Biochemist: The target is small ribosomal subunit protein bS16 from the Microgenomates group.

Target sequence: MLKIKLAPHGKKGDIQYRIVVAEENSKITGRWIDHLGFYRPRTKELVVDESEVKRWISLGAQPTEKIRRLLKIH

Starting antibody Fv: VH: EVQLVESGGGLVQPGGSLRLSCAASGFNLLKYRIHWVRQAPGKGLEWVASIYKNIGKESYADSVKGRFTISADTSKNTAYLQMNSLRAEDTAVYYCARGELDEDGYDRGLAYWGQGTLVTVSS VL: DIQMTQSPSSLSASVGDRVTITCRASQSIGNYLAWYQQKPGKAPKLLIYSTSTLHSGVPSRFSGSRSGTDFTLTISSLQPEDFATYYCQQYVRRALTFGQGTKVEIK

In silico complex, binder last:
């Protein structure tokens, strides 16, 4: 099952997240299938390809709860 | 040694079709995202299309959507760009390029480029 | 689409000069920016990725930096082989976009 999730990236003290499509059983830092943007909590910087998010959801990818809150989707 | 070699360029009339090839060697094309980037004479670089064959993902610039099709044949380790309904503004040198990947599988720039192949669309 | 605007469009410089090229993104791209060098009749060469990381084999006189959505390529002491056109490129999304280029010419 495909997921849309946050994958951690960055150094201690300045963590950021890639927004990725990955298999459910892949490790957080494992190989992703597609990348849709990033989120940097320190600065609240959020960049996402919303049309691709919608497309992957329509193809059956399941956003995690964190992704649903971050992108304000159900 | 990683190499990319483009072929199939030439002179074609507006409305015509042409298929470009990007023969890869020194790596498994299946495992990397392959891009086509073009450069019109005297102009800058323009991304055209990408394929990640491992997941069957293709992407296109808006300027070529519906007219160009990117594909790959893993048995020949070759990517293709089928260009239909060609226009004068499609005249360019077409490069294929391979993205470099970090340990997380995210692109980190286009480290490998072919020599380019010229496509001229003119009456 | 994310637009990448380079400045200047061209510049003239002498060997030994410090050269600075800037690139502005139309929206946040994080650190997902690359710099390329291209000489006439040749394919582009990757210089820098992730804003400031030198690609393998690139001389240390090249450096990159970021302030917000403004990115800078610096050549600390220009060499004869550095006369070329330079491009920035964002890769935060699949729809890659390049700056229009900056031509560095001999004075």
């Amino acid at each position: 099952m495909l997921k849309i999730k946050l994958a951690p990236h960055g150094k201690k003290g300045d963590i950021q997240y890639r927004i990725v499509v990955a298999e459910e059983n892949s490790k957080i830092t494992g190989r992703w299938i597609d990348h849709l943007g990033f989120y940097r909590p320190r600065t609240k910087e959020l960049v996402v390809d919303e049309s691709e998010v919608k497309r992957w959801i329509s193809l059956g990818a399941q956003p995690t709860e964190k992704i649903r809150r971050l992108l304000k989707i159900h | 040694e990683v190499q990319l070699v483009e072929s199939g360029g030439g002179l074609v009339q507006p409305g015509g079709s042409l298929r470009l090839s990007c023969a890869a060697s020194g790596f498994n094309l299946l495992k990397y995202r392959i891009h086509w980037v073009r450069q019109a004479p005297g102009k800058g670089l323009e991304w055209v299309a990408s394929i990640y064959k491992n997941i069957g993902k293709e992407s296109y610039a808006d300027s070529v959507k519906g007219r160009f099709t990117i594909s790959a044949d893993t048995s020949k380790n070759t990517a293709y760009l089928q260009m239909n309904s060609l226009r004068a503004e499609d005249t360019a040198v077409y490069y294929c390029a391979r993205g470099e990947l970090d340990e997380d599988g995210y692109d980190r720039g286009l480290a490998y480029w072919g020599q380019g192949t010229l496509v001229t669309v003119s009456s | 689409d994310i637009q990448m605007t380079q400045s200047p469009s061209s510049l003239s410089a002498s060997v030994g000069d410090r050269v600075t090229i800037t690139c502005r993104a139309s929206q946040s791209i994080g650190n997902y920016l690359a710099w390329y060098q291209q000489k006439p009749g040749k394919a582009p060469k990757l210089l820098i990725y992730s804003t400031s990381t030198l690609h393998s084999g690139v001389p240390s006189r090249f450096s990159g930096s970021r302030s917000g959505t403004d990115f800078t390529l610096t050549i600390s002491s220009l060499q004869p082989e550095d006369f070329a056109t330079y491009y920035c490129q964002q890769y935060v999304r699949r729809a890659l976009t390049f700056g229009q280029g900056t031509k560095v010419e001999i004075k």

Structural biologist: Every structure and binding outcome here comes from computation rather than experiment.

Biochemist: Numbering each chain sequentially, consider HC K31D. Does it raise, lower or preserve predicted binding?

Structural biologist: It roughly preserves it. Neither charge at this CDR-H1 position gives a reliable pose, so there are no contacts to interpret. The starting sequence remains the working design.

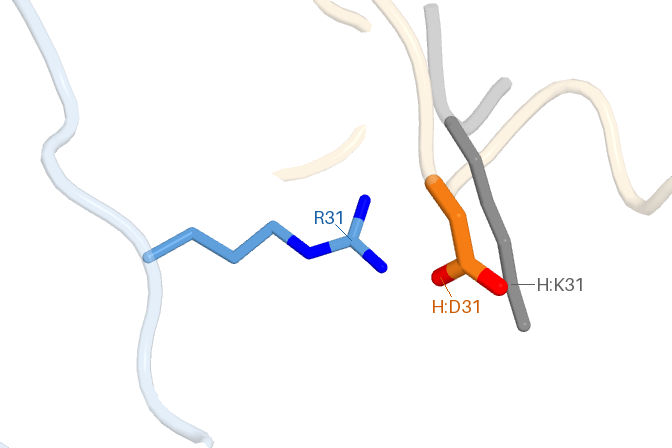
HC K31D near target R31, with the old side chain gray, the new one orange and the target blue. Throughout, dashed lines are the polar contacts of just the one model drawn; the description keeps to bonds found in a majority of the models.

Biochemist: Does LC R93I help or hurt?

Structural biologist: It helps, in the prediction. A credible pose now emerges, with this CDR-L3 isoleucine against target D49. A compact hydrophobic side chain may settle there more readily than a long, flexible arginine. It joins the working design.

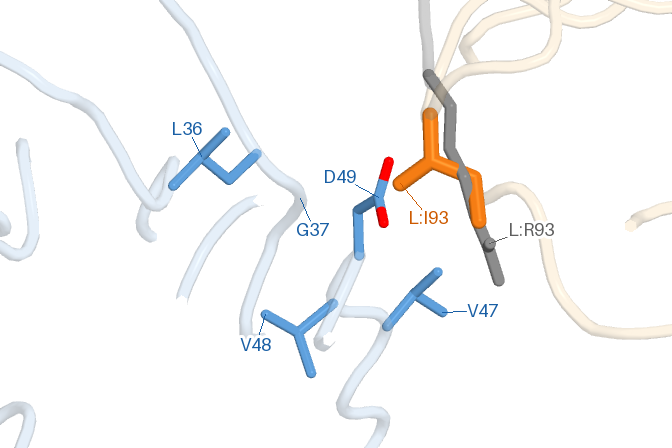
LC R93I beside target V47, V48 and D49.

Biochemist: What does HC Y106F do to binding?

Structural biologist: It greatly enhances predicted binding and carries forward. In CDR-H3, the tyrosine rests against target R18 and W32; phenylalanine keeps both and adds target V20, D34 and H35. Shedding a hydroxyl that is costly to bury probably lets the ring nestle in better.

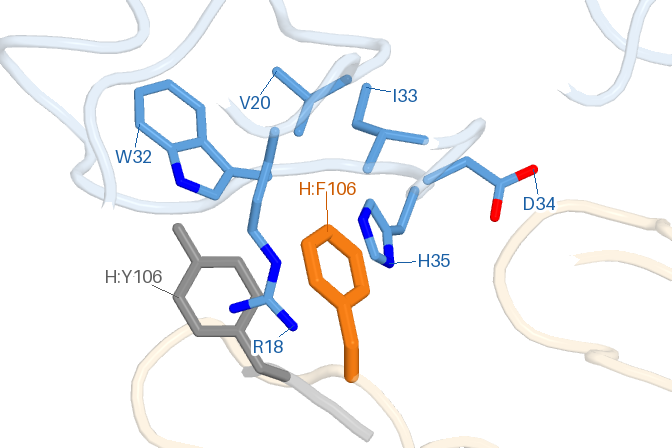
HC Y106F among target R18, V20, W32, D34 and H35, with the old binder overlaid on the new pose.

Biochemist: Say whether HC K57H raises binding.

Structural biologist: It does, as modelled, and it stays. The CDR-H2 lysine forms salt bridges with target D34 and E52 but sits near the positive target R55. Histidine hydrogen-bonds to E52 and R55 and lies against target W56, plausibly relieving repulsion. Elsewhere, LC R94 pairs with target E52, and the backbones of HC E58 and LC V92 bond to target R55 and H35, respectively.

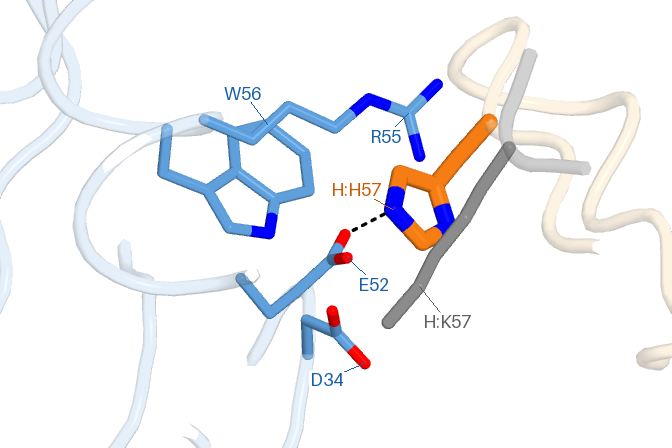
HC K57H with target D34, E52, R55 and W56.

Biochemist: Take HC N54Y, HC D104S and LC G30S together: stronger binder, weaker binder or no change?

Structural biologist: A stronger predicted binder, so all three carry forward. In CDR-H2, Y54 hydrogen-bonds to target E23 and touches I33, where asparagine has no stable partner. In CDR-L1, glycine only grazes target F38 and E45, whereas serine meets F38 and bonds to Q16. In CDR-H3, S104 gives up aspartate's salt bridge to target R18 and merely brushes G30 and W32.

HC D102 also loses its bridge to target R18, while the HC G105 backbone gains a bond to target H35. No single substitution can take the credit.

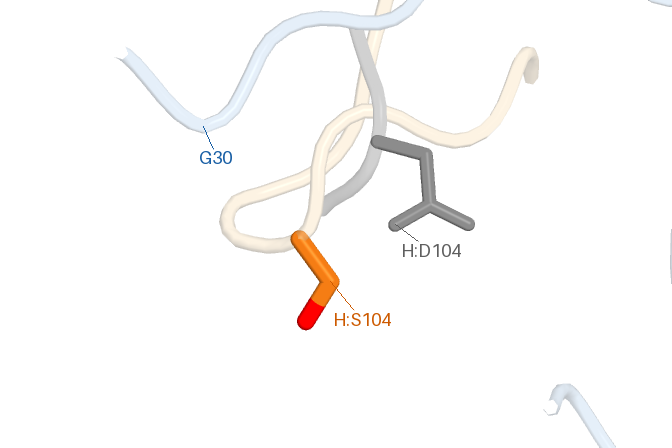
HC D104S near target G30, with the old binder overlaid on the new pose.

Biochemist: Suppose we swap in LC Y91Q. Would that be an upgrade?

Structural biologist: No, a large predicted downgrade. Either CDR-L3 residue bonds to target R18 through its backbone, yet HC Y54 loses packing against target E23 and I33, and HC G105 loses its bond to target H35. The ring may brace neighbouring loops, though its own contact doesn't explain the drop. Tyrosine stays.

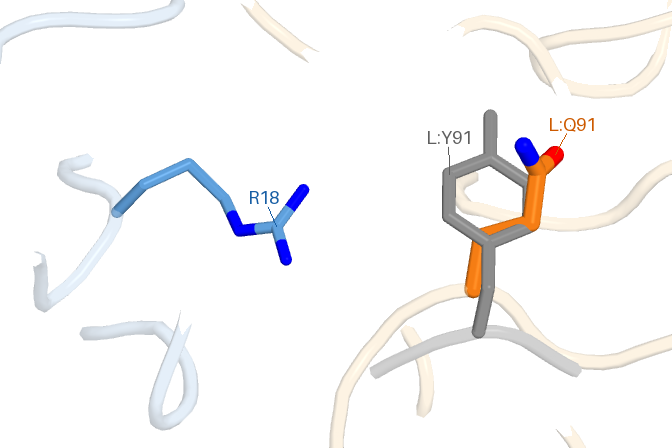
LC Y91Q beside target R18.

Biochemist: Consider HC G105E. Is binding raised, lowered or preserved?

Structural biologist: Sharply lowered, by prediction. Glycine's backbone bond to target H35 disappears, and glutamate finds no lasting partner. Some contacts form elsewhere, but HC Y54 and L101 lose packing. This stretch of CDR-H3 may need glycine's small size or backbone freedom, so we keep it.

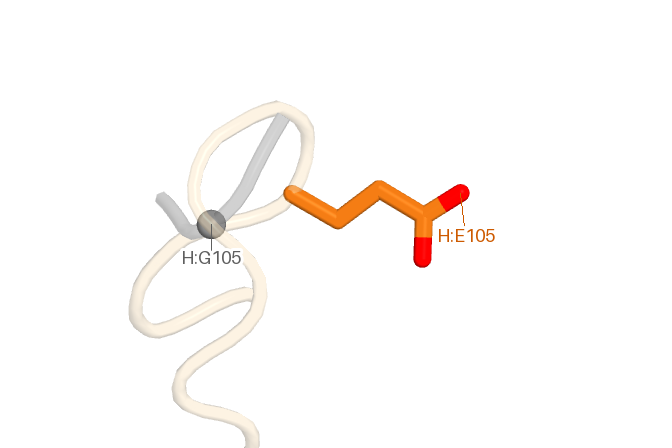
HC G105E, with the old binder overlaid on the new pose and no target residue close enough to draw.

Biochemist: Does the reversion HC F106Y help or hurt?

Structural biologist: It hurts predicted binding badly. In the working design, phenylalanine now contacts target A7, H9, R18 and W32; tyrosine retains only H9 and W32. Its neighbours HC G105 and D107 also lose their backbone bonds to target H35. Again the hydroxyl seems poorly accommodated, and phenylalanine stays.

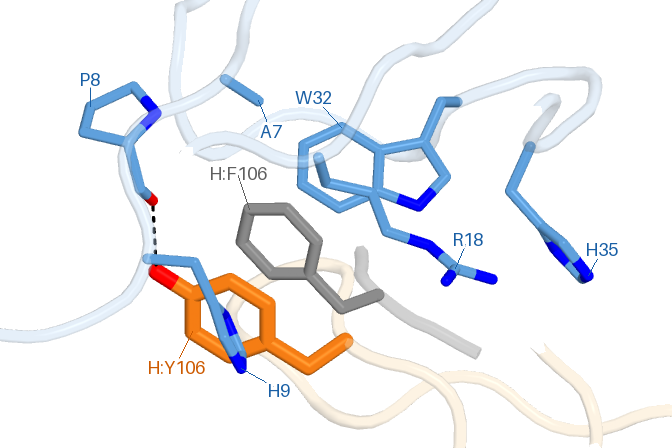
HC F106Y among target A7, H9, R18, W32 and H35.

Biochemist: Explain what HC G105I does.

Structural biologist: It severely impairs modelled binding. Isoleucine reaches target W32 but forfeits the backbone bond to H35, and HC F106 shifts off target A7 and H9. With charged and hydrophobic replacements both faring poorly, size or loop geometry looks like the constraint. Glycine remains.

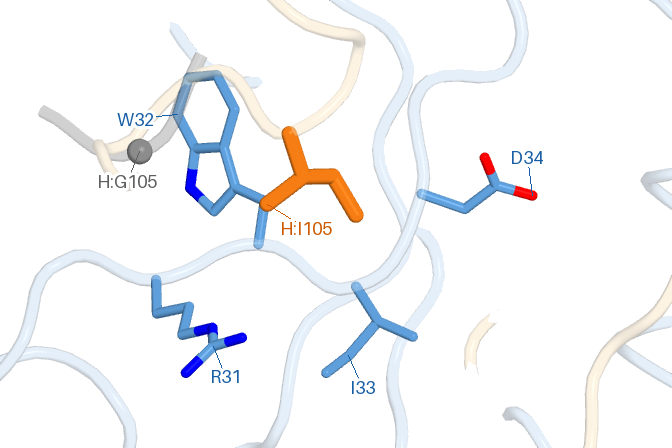
HC G105I near target R31, W32, I33 and D34, with the old binder overlaid on the new pose.

Biochemist: Do HC Y52S, L101S and S104T together raise binding?

Structural biologist: They don't; predicted binding falls steeply and the pose becomes unreliable. In the working design, Y52 in CDR-H2 rests against target I33, L101 in CDR-H3 leans on target R31, and S104 makes only glancing contact. Shrinking two large side chains probably removes useful packing, but the effects can't be separated. None is kept.

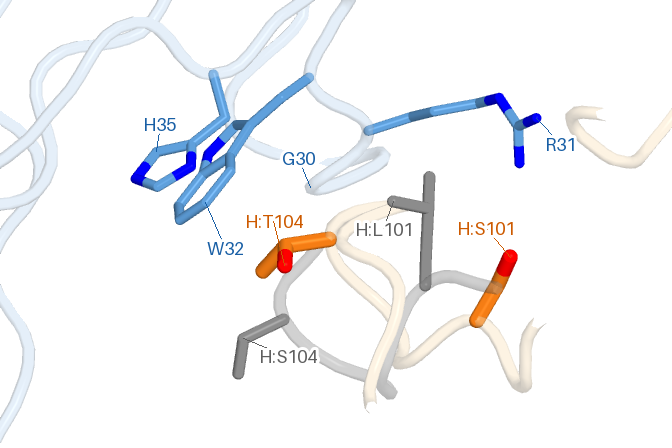
HC S104T and L101S near target G30, R31, W32 and H35.

Biochemist: Sort LC Y32P: stronger, weaker or unchanged?

Structural biologist: A much weaker predicted binder, without a trustworthy pose. This CDR-L1 tyrosine hydrogen-bonds to target H9 and Q16 and lies against both, plus R18 and F38. Proline offers neither the aromatic face nor the hydroxyl, and may distort the loop. Tyrosine stays.

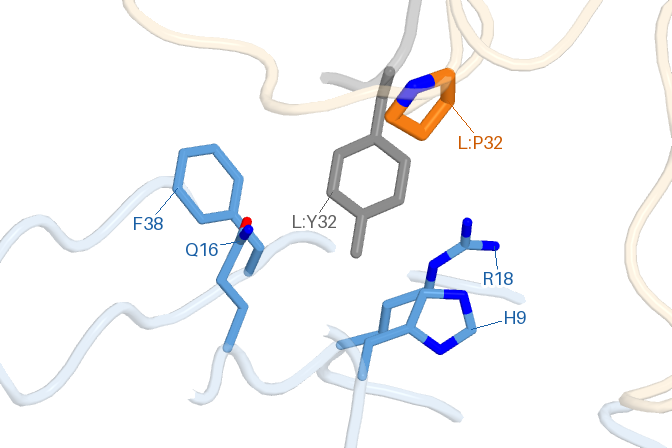
LC Y32P with target H9, Q16, R18 and F38.

Biochemist: Would HC Y32D, Y52W and I55P together be an upgrade?

Structural biologist: No, a predicted downgrade. In CDR-H1, aspartate turns a faint contact with target R31 into a salt bridge. Tryptophan keeps tyrosine's contact with target I33, bonds to its backbone and reaches D34 and W56. But proline in CDR-H2 holds only target L2 and W56, losing isoleucine's contact with I33. HC Y54 also leaves I33, and LC N31 loses its bond to target Q16. The losses apparently outweigh the gains, with no one substitution clearly responsible. The working design stands.

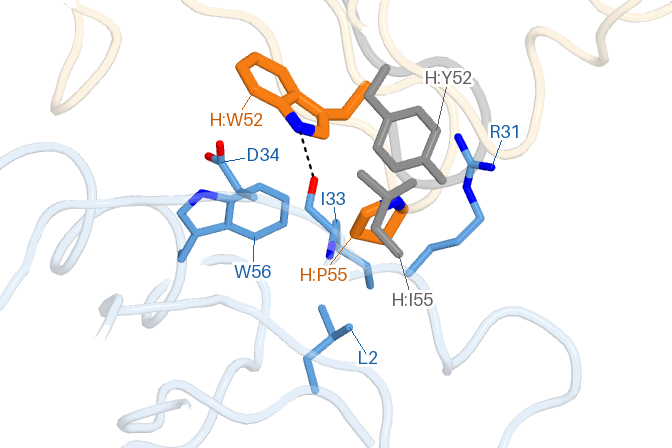
HC I55P and Y52W with target L2, R31, I33, D34 and W56.

Biochemist: Consider LC S30P. What happens to binding?

Structural biologist: It is predicted to drop sharply. Proline still touches target F38 but cannot make serine's hydrogen bond to Q16. Farther away, HC Y54 loses target E23 and HC L101 loses target R31, suggesting that a stiffer CDR-L1 shifts the whole fit. Serine stays.

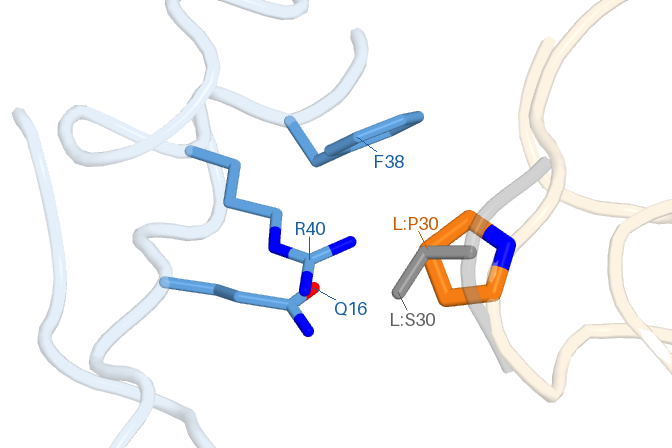
LC S30P near target Q16, F38 and R40.

Biochemist: Does HC D102S help or hurt?

Structural biologist: It hurts greatly, as computed. Aspartate only skims target H9, and serine only skims target R31, so direct contacts don't account for it. HC F106 loses target A7 and R18, hinting that aspartate helps organise CDR-H3. We keep D102.

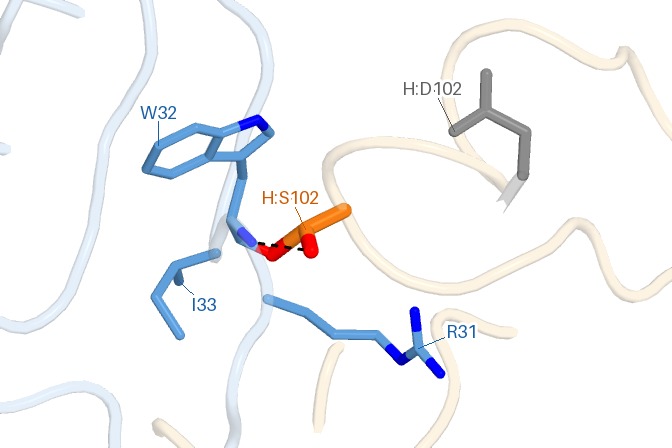
HC D102S near target R31, W32 and I33, with the old binder overlaid on the new pose.

Biochemist: What does HC F106E do?

Structural biologist: It strongly impairs predicted binding. The ring's contacts with target A7, H9, R18 and W32 all vanish, and glutamate makes no stable ones, even with R18 to attract it. HC G105 loses its bond to target H35 too. Together with the tyrosine variants, this suggests a site suited to a nonpolar ring. F106 stays.

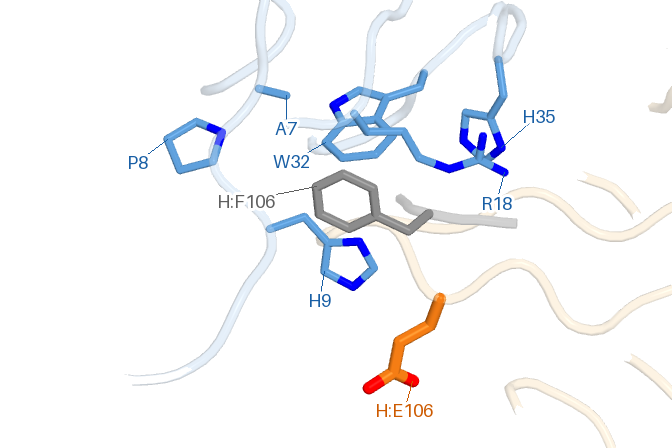
HC F106E among target A7, H9, R18, W32 and H35.

Biochemist: Say whether HC Y52F raises binding.

Structural biologist: It doesn't; predicted binding is about flat. Both rings sit against target I33, so the hydroxyl appears dispensable. The working design keeps tyrosine.

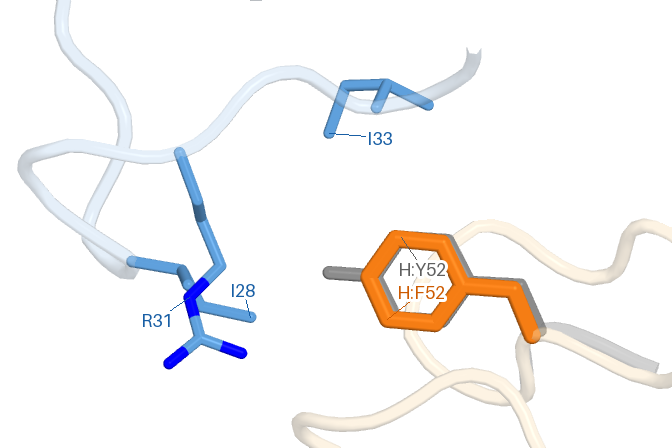
HC Y52F near target I28, R31 and I33.

Biochemist: Which design is best overall?

Structural biologist: The one carrying HC N54Y, K57H, D104S and Y106F with LC G30S and R93I. It is predicted to bind far better than the start, with a confidently modelled interface.

Its sequence: VH: EVQLVESGGGLVQPGGSLRLSCAASGFNLLKYRIHWVRQAPGKGLEWVASIYKYIGHESYADSVKGRFTISADTSKNTAYLQMNSLRAEDTAVYYCARGELDESGFDRGLAYWGQGTLVTVSS VL: DIQMTQSPSSLSASVGDRVTITCRASQSISNYLAWYQQKPGKAPKLLIYSTSTLHSGVPSRFSGSRSGTDFTLTISSLQPEDFATYYCQQYVIRALTFGQGTKVEIK

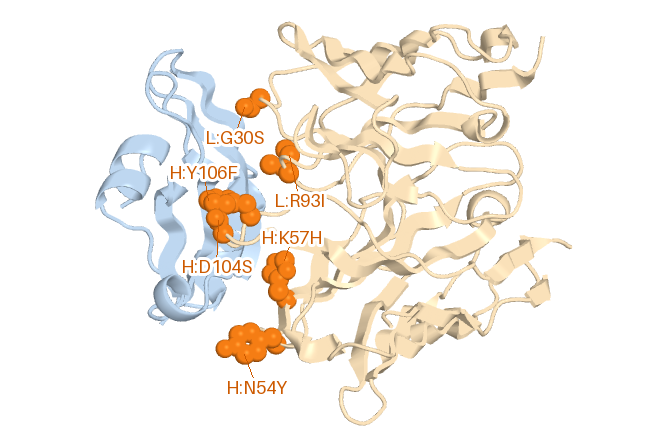
The final complex, with the target pale blue, the binder pale orange and side chains that differ from the start as orange spheres.

Biochemist: What does this target want from a binder?

Structural biologist: The predictions favor phenylalanine at HC 106 against target A7, H9, R18 and W32, flanked by HC G105 and D107, whose backbones bond to target H35. They favor tyrosine at LC 32 and a small hydrogen-bonding residue at LC 30, both engaging target Q16 and F38.

In CDR-H2, rings at 52 and 54 and isoleucine at 55 cover target I33, while histidine suits 57, beside target E52 and W56. Isoleucine suits LC 93, by target V48 and D49. Salt bridges join HC D107 to target R18, HC R33 to target D34, and LC R94 to target D34 and E52.

The predictions argue against polar groups at HC 106, bulk at HC 105, lysine at HC 57 and proline at LC 30 or 32. They also favor retaining LC Y91 and HC D102, whose side chains seem to matter more than their direct contacts suggest.